# Interface substitutions in a minibinder against cytosol aminopeptidase

Target, cytosol aminopeptidase from Gammaproteobacteria (possibly a single domain): MEFSVKSGSPEKQRSACIVVGVFEPRRLSPIAEQLDKISDGYISALLRRGELEGKPGQTLLLHHVPNVLSERILLIGCGKERELDERQYKQVIQKTINTLNDTGSMEAVCFLTELHVKGRNNYWKVRQAVETAKETLYSFDQLKTNKSEPRPPAT

Starting binder, 63 residues: MAKEFKIIKAIFGNLIAIAISSDEGGFRIKFPKDVSELDKTVDRYKKYAKSFDKNAKIEFIDN

In silico complex, binder last:
């Protein structure tokens, strides 16, 4: 039985992979910044070391971040905030879904809805995740076939 | 006013995706490995929505 969790509190999401954005150059999105504060600068330290620059499609998967209930945080590069349009948003979502699949994260709590895309609301962004996952994962799986059924990656 | 949630399901071949969202905040997404896990996830997402508002309105969207 899961405990009730406050809506929108990223650090209190239990047993999920949390997905948050990072802008180029090395600037945390608001939710990522909140996670950074609660973890005593754990995420910003990685950016200062050059572990992630925020370019579109860059990823960094973190495990057991201090004071965060989720087992994993996926940082996804979103490019420059002012240049994020519908096409780039779909590409960011596509990379997110592929990375979650490749790393065996079967469920995630995604905060990429906080990213601004002109004229597009929360529902449109969620639809991109579902529709892009269908397009991307189905196409990729069909090309690989089931001849030696790939295992989920070891975690 | 009652809080509104959408539960979106997509089944394409062997790929199953399900998400739950509202008009604000983040969303949950899962890739159940079969229909049994999908059905259990639907039940969990209904309870999740009700935990915010017992009178939550849930729209089911099949894609």
């Amino acid at each position: 039985m899961e405990f009730s969790v406050k809506s929108g509190s990223p650090e209190k999401q239990r047993s999920a992979c949390i997905v948050v954005g990072v802008f180029e150059p090395r600037r945390l999105s608001p939710i990522a910044e909140q996670l950074d504060k609660i973890s005593d600068g754990y995420i910003s330290a990685l950016l200062r070391r050059g572990e992630l620059e925020g370019k579109p499609g860059q990823t960094l998967l973190l495990h057991h971040v201090p004071n965060v209930l989720s087992e994993r945080i996926l940082l996804i590069g979103c490019g420059k905030e002012r240049e994020l349009d519908e096409r780039q948003y779909k590409q960011v979502i596509q990379k997110t879904i592929n990375t979650l699949n490749d790393t065996g994260s079967m469920e995630a709590v995604c905060f990429l809805t906080e990213l601004h895309v002109k004229g597009r609301n929360n529902y449109w962004k969620v639809r991109q995740a579902v529709e892009t996952a269908k397009e991307t994962l189905y196409s990729f799986d069909q090309l690989k076939t089931n001849k030696s059924e790939p295992r989920p990656p070891a975690t | 006013m009652a809080k509104e949630f959408k539960i979106i399901k997509a089944i394409f071949g062997n790929l199953i995706a399900i998400a739950i969202s509202s008009d604000e905040g983040g969303f949950r997404i899962k890739f159940p490995k079969d229909v049994s896990e999908l059905d259990k996830t639907v039940d969990r997402y209904k309870k999740y929505a009700k935990s915010f508002d017992k009178n939550a309105k849930i729209e089911f969207i099949d894609n």

The site combines an exposed target strand (E107 to C110) with a neighbouring helix (N122 to D141). Binder strand 3 pairs with the target strand through its backbone, while the binder's sheet covers the helix, including its nonpolar V126, A129, V130 and L137.

All structures and effects on binding are computed, not measured. Each mutant is made from the current lead, initially the starting binder, and its substitutions are kept only if it becomes the new lead.

## The sheet and its adjoining loops

L15->M/S21->K, compared with the current lead, is predicted to reduce affinity sharply. Binder L15 and S21 originally rest on target L137 and V126, and the mutant cannot be placed reliably. A charged lysine beside nonpolar V126 is a plausible cause, though it is not tested alone.

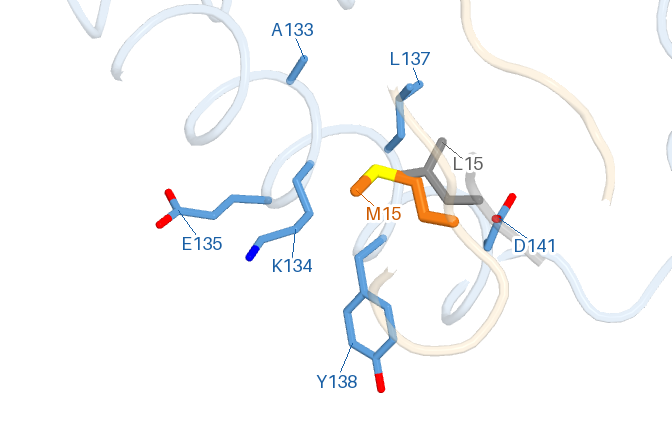
L15->M near target K134, L137, Y138 and D141, with the old side chain gray, the new one orange and target residues blue. Dashes in these pictures mark polar contacts in a single prediction; only those that persist from model to model count as bonds in the text.

With F12->M/K30->L in place, the binder is expected to fall far short of the current lead. Binder F12 lies against target K134 and Y138, and binder K30 against target E107. No dependable complex emerges to show which change matters.

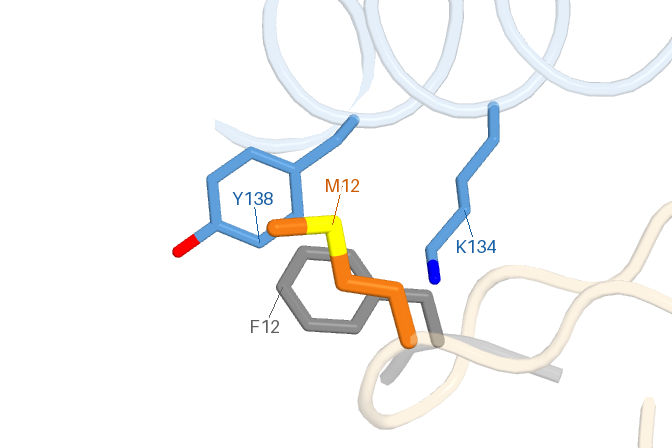
F12->M beside target K134 and Y138.

For the K6->E/L15->E/F31->M mutant, the predicted strength of binding shrinks greatly. In the lead, binder K6 meets target Y123, binder L15 meets target L137, and binder F31 sits among target I97, A133 and L137. The mutant's placement is uncertain, but a carboxylate at position 15 may suit neither target L137 nor the nearby acidic D141.

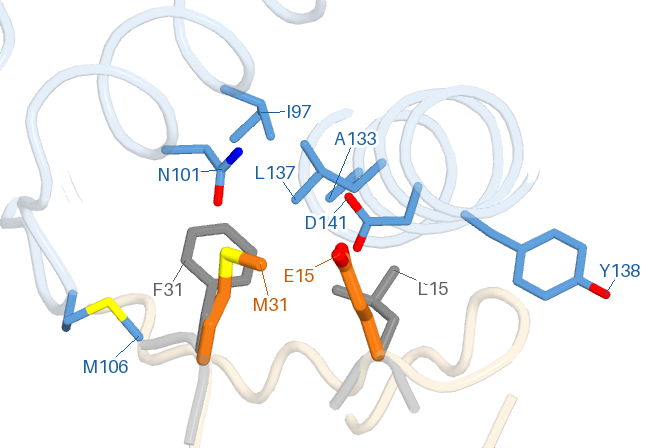
F31->M and L15->E, laid onto the earlier pose, near target I97, A133, L137 and D141.

The F27->R/I29->V mutant, set against the current lead, is modelled as a much weaker binder. Binder F27 and I29 pair with the backbone of target C110 and A108, and both cover target A129. The mutant has no convincing bound arrangement, perhaps because it adds charge and removes bulk where the target's strand and helix meet.

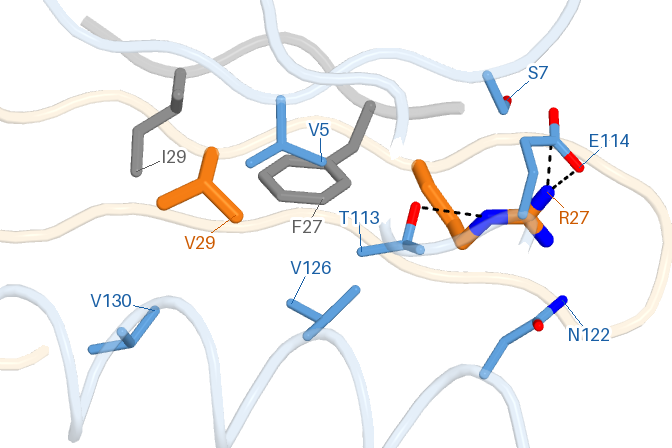
F27->R/I29->V near target T113, N122, V126 and V130.

S21->A/E24->D is predicted to roughly preserve affinity, and the lead is unchanged. Binder A21 touches target V126 as serine does, and either acid at position 24 only grazes target N122. Elsewhere, binder I8 gains target V126 while binder F31 loses target L137.

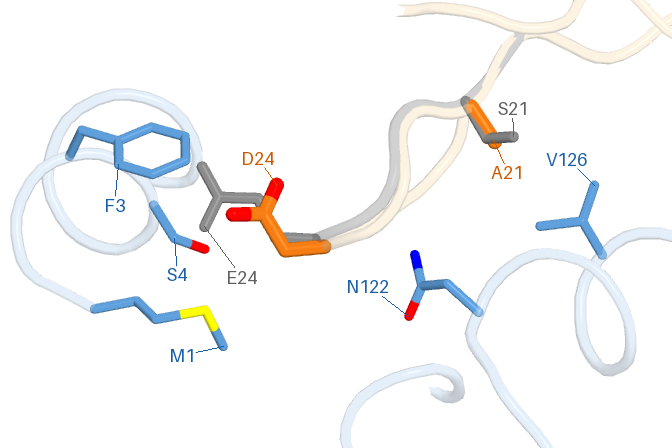
S21->A/E24->D with target F3, N122 and V126.

## Strand 3 and its flanks

With F27->Y/F31->Y in place, the binder is predicted to underperform the current lead by a wide margin. Both phenylalanines occupy largely nonpolar surroundings, where a buried hydroxyl could be costly. Without a trustworthy complex, this mutant cannot distinguish the two positions.

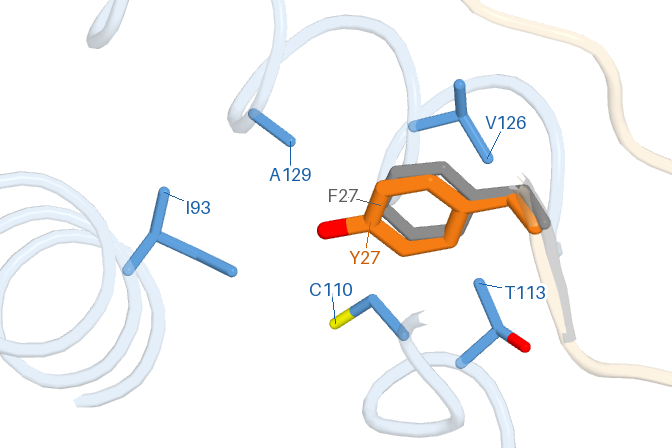
F27->Y among target I93, C110, T113, V126 and A129.

For the G26->P/K30->G mutant, the computed strength of binding grows, and it becomes the current lead. Binder G26 only skims the target, whereas P26 rests on target S7, V109 and F111 and may also stiffen the loop entering strand 3. Binder G30 gives up packing against target E107, which also loses its hydrogen bond from binder Y45, and binder F31 leaves target A133. The gain belongs to the pair, since neither substitution is isolated.

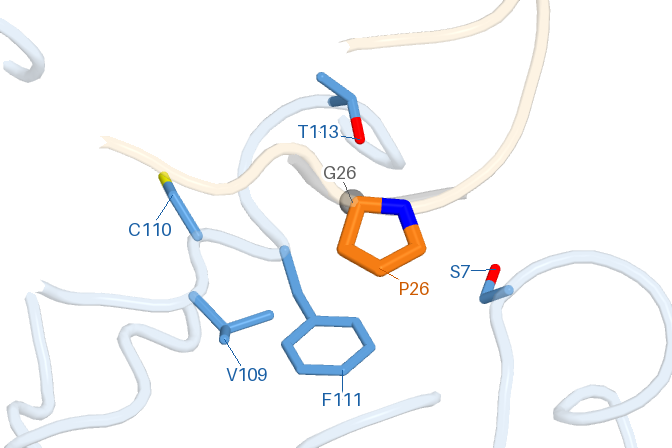
G26->P beside target S7, V109 and F111.

## The face over the target helix

The I8->L/F12->K mutant is a stronger binder in the prediction and becomes the current lead. Binder L8 retains the isoleucine's contacts with target V126 and V130 and adds R127. Binder K12 still lies along target K134 and Y138, suggesting that its methylene chain can stand in for the ring. Binder R44 also gains a salt bridge to target E107, and binder N63 a backbone hydrogen bond to target K134.

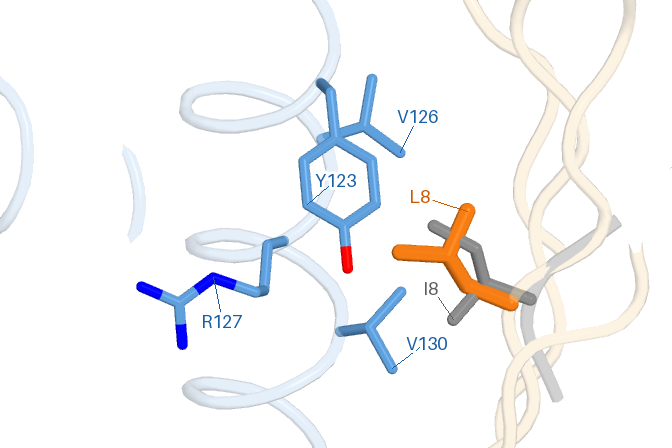
I8->L against target Y123, V126, R127 and V130.

L8->Q/F27->Y is predicted to leave affinity about the same and is not kept. Binder Q8 trades packing on target V126 and V130 for a hydrogen bond to the backbone of target Y123. Binder Y27 reproduces the phenylalanine's contacts, which points to F31->Y as the likelier problem in the earlier double-tyrosine mutant, although the backgrounds differ.

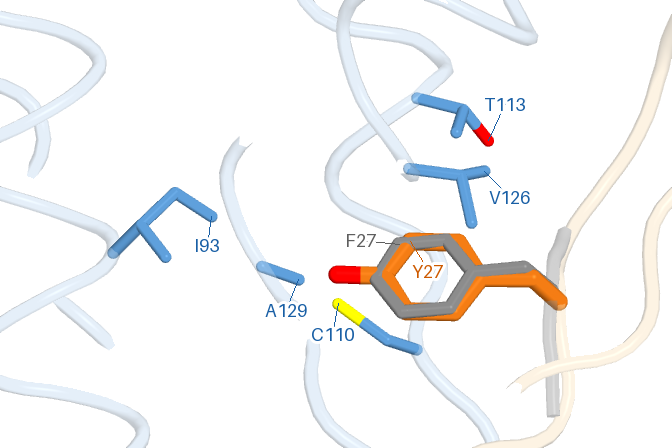
F27->Y beside target C110, T113, V126 and A129.

With L15->H/S21->M/N63->I in place, the binder is expected to outperform the current lead, and replaces it. Binder H15 leaves target K134, keeps L137 and hydrogen-bonds to D141. Binder M21 reaches beyond target V126 to N122 and Y123, while binder I63 adds target R127 and E131 to the existing V130 contact. Broader coverage of the helix and a polar partner for its aspartate may both contribute.

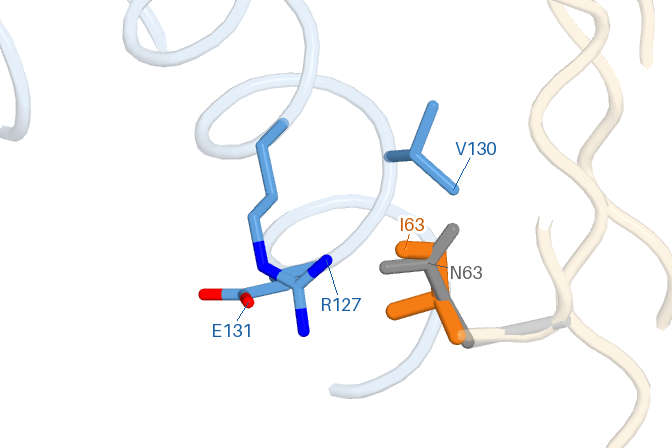
N63->I against target R127, V130 and E131.

For the L8->S/K12->M/I29->E mutant, predicted binding weakens drastically, and no reliable complex is found. Binder L8 spans target Y123, V126, R127 and V130, a surface serine is probably too small to cover. Glutamate at position 29 would bring a charge against target A129, while the effect of binder M12 is unresolved.

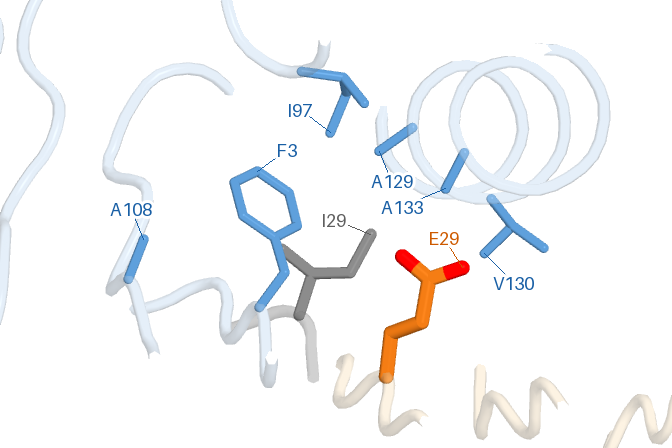
I29->E among target I97, A108, A129 and A133.

## The rim and neighbouring positions

The R28->L/K33->E mutant is modelled as roughly equivalent to the current lead, which stays. Binder L28 keeps target V109 and exchanges a hydrogen bond to target Q13 for packing on F3. Binder E33 loses the lysine's contact with target M106, apparently at little net cost.

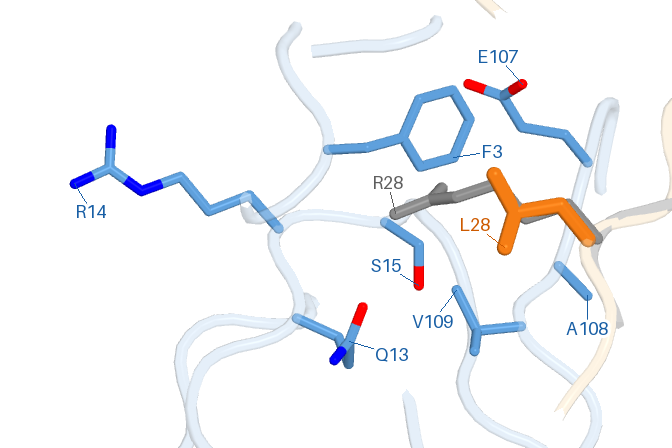
R28->L near target F3, Q13 and V109.

D23->S/I63->K, compared with the current lead, is predicted to reduce affinity. Binder S23 preserves the backbone hydrogen bond to target N122. Binder K63, however, only brushes target R127 and E131 and no longer engages V130 or K134, and binder L8 also loses target V130. Uncovering that valine may explain the decline, despite added packing by binder F31.

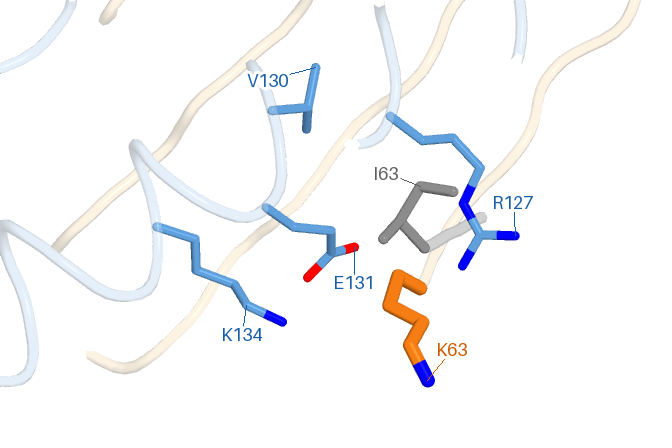
I63->K near target R127, V130, E131 and K134.

With A10->L/F31->Y in place, the binder is expected to underperform the current lead. Binder L10 adds target V130 to the alanine's contact with K134, but binder I63 loses its hydrogen bond to that lysine. Binder Y31 keeps its backbone bond to target M106 while ceasing to pack against M106 and L137, again suggesting that the hydroxyl fits poorly.

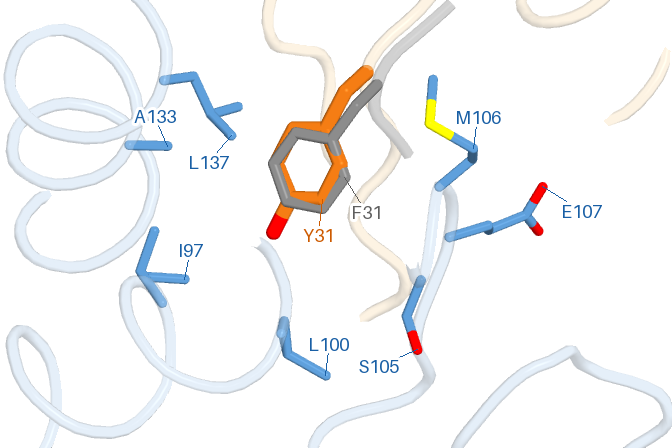
F31->Y among target I97, M106, A133 and L137.

## The strand junction and the helix ends

For the F27->E/I29->L mutant, the computed strength of binding falls steeply. Strand pairing survives, and binder L29 adds target C110. Binder E27 hydrogen-bonds to target T113 but loses the ring's packing on C110 and A129, while binder S22 and G25 lose bonds to target N122 and T113, respectively. The new hydrogen bond probably cannot repay the cost of burying a charge.

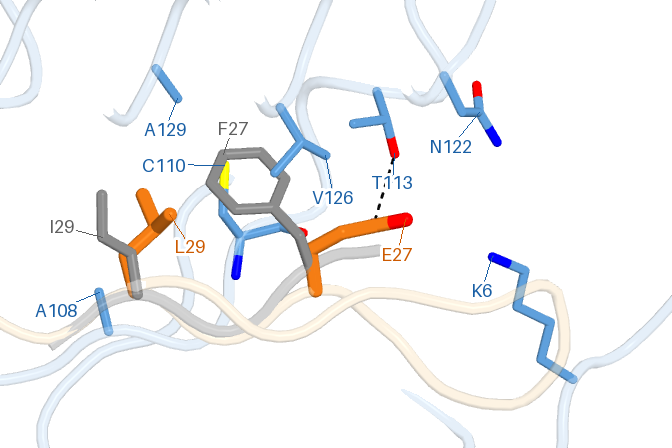
F27->E/I29->L near target A108, C110, T113, V126 and A129.

The F27->Y/I63->K mutant, set against the current lead, is predicted to be a weaker binder. Binder Y27 again keeps the ring's contacts, whereas binder K63 scarcely reaches target R127, and binder S22 and G25 release target N122. Since I63->K recurs in weakened mutants and F27->Y has been tolerated, the lysine is the likelier cause.

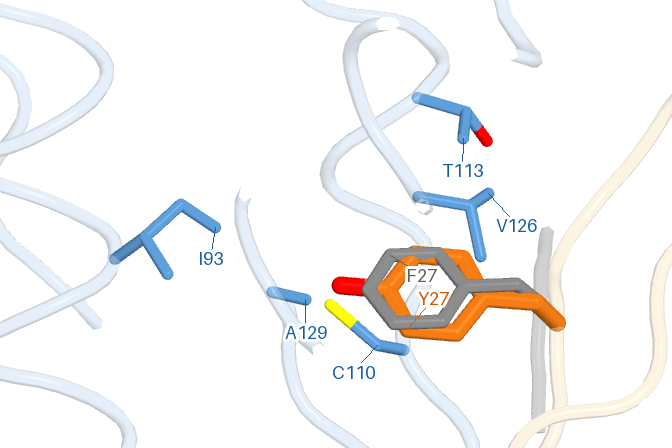
F27->Y with target I93, C110, T113, V126 and A129.

A10->G/H15->M is predicted to maintain about the same affinity and is not carried forward. Binder G10 largely withdraws from target K134. Binder M15 loses the hydrogen bond to target D141 but lies against L137, Y138 and D141, so extra packing may replace the polar interaction. This tolerance also supports S21->K as the main liability in the first mutant.

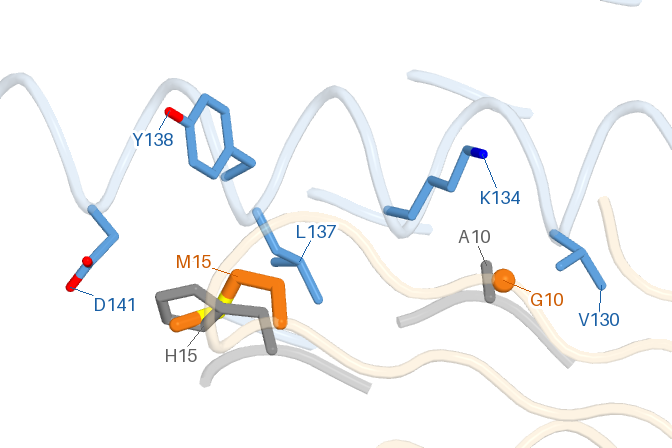
A10->G/H15->M near target V130, K134, L137, Y138 and D141.

With K12->E/M21->P in place, the binder is computed to trail the current lead. Binder E12 retains target K134 and Y138, but binder P21 touches only target V126, and binder S22 and G25 lose their hydrogen bonds to target N122. Proline lacks both methionine's reach and a backbone NH, and may distort the end of strand 2.

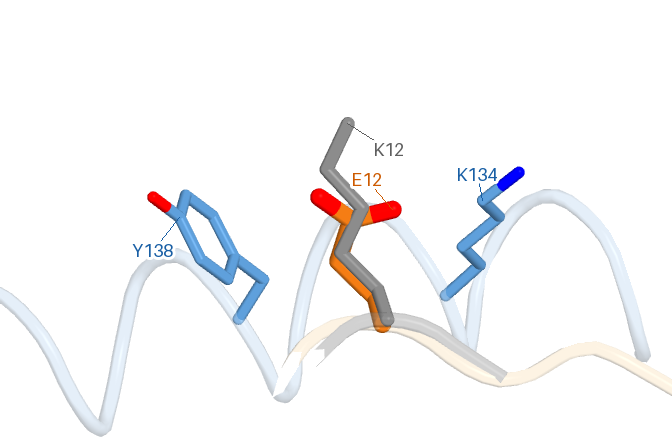
K12->E beside target K134 and Y138.

For the S22->A/F27->L/G30->A mutant, the predicted strength of binding shrinks severely. In the lead, binder S22 bonds to target N122, binder F27 bridges the target's strand and helix, and binder G30 hardly meets the target. Leucine may underfill the ring's space, but the mutant's placement is too uncertain for contacts to explain the loss.

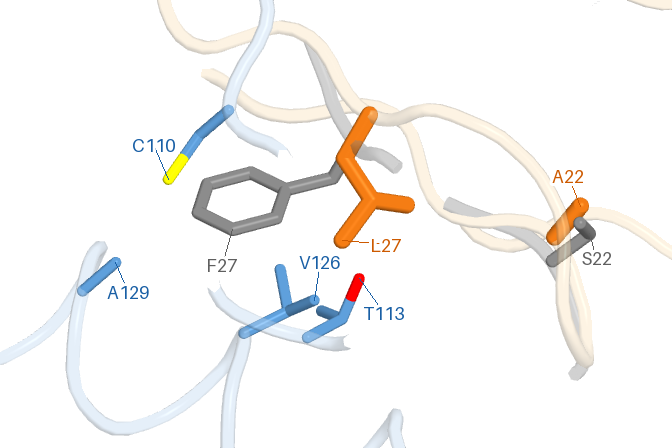
F27->L and S22->A, laid onto the earlier pose, near target C110, T113, V126 and A129.

## The whole interface

The best design carries I8->L/F12->K/L15->H/S21->M/G26->P/K30->G/N63->I. It is predicted to bind far better than the starting binder, with a confidently modelled interface.

Final binder: MAKEFKILKAIKGNHIAIAIMSDEGPFRIGFPKDVSELDKTVDRYKKYAKSFDKNAKIEFIDI

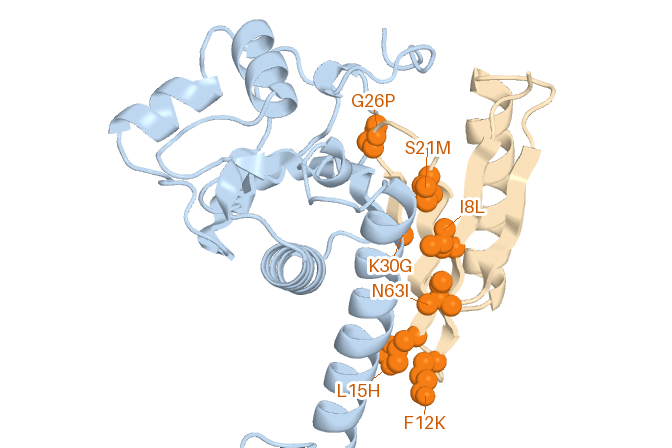
The final complex, with the target pale blue, the binder pale orange and side chains that differ from the start as orange spheres.

The predictions favor a binder whose positions 27, 29 and 31 pair with the backbone of target C110, A108 and M106. Position 27 suits an aromatic ring, with tyrosine tolerated in one context, while isoleucine at 29 and phenylalanine at 31 are best retained. Proline at 26 and glycine at 30 are favored together.

Over the target helix, the preferred combination has nonpolar side chains at binder positions 8, 21 and 63, covering target Y123, V126 and V130, and a loop that hydrogen-bonds to target N122. There is some latitude: binder position 8 also accepts glutamine, 12 takes lysine or phenylalanine, 15 takes histidine or methionine, and 24, 28 and 33 tolerate the changes tried.

The predictions disfavor charges at binder positions 27 and 29, tyrosine at 31, lysine or proline at 21, and lysine at 63. Each of these preferences is inferred from mutants carrying more than one substitution.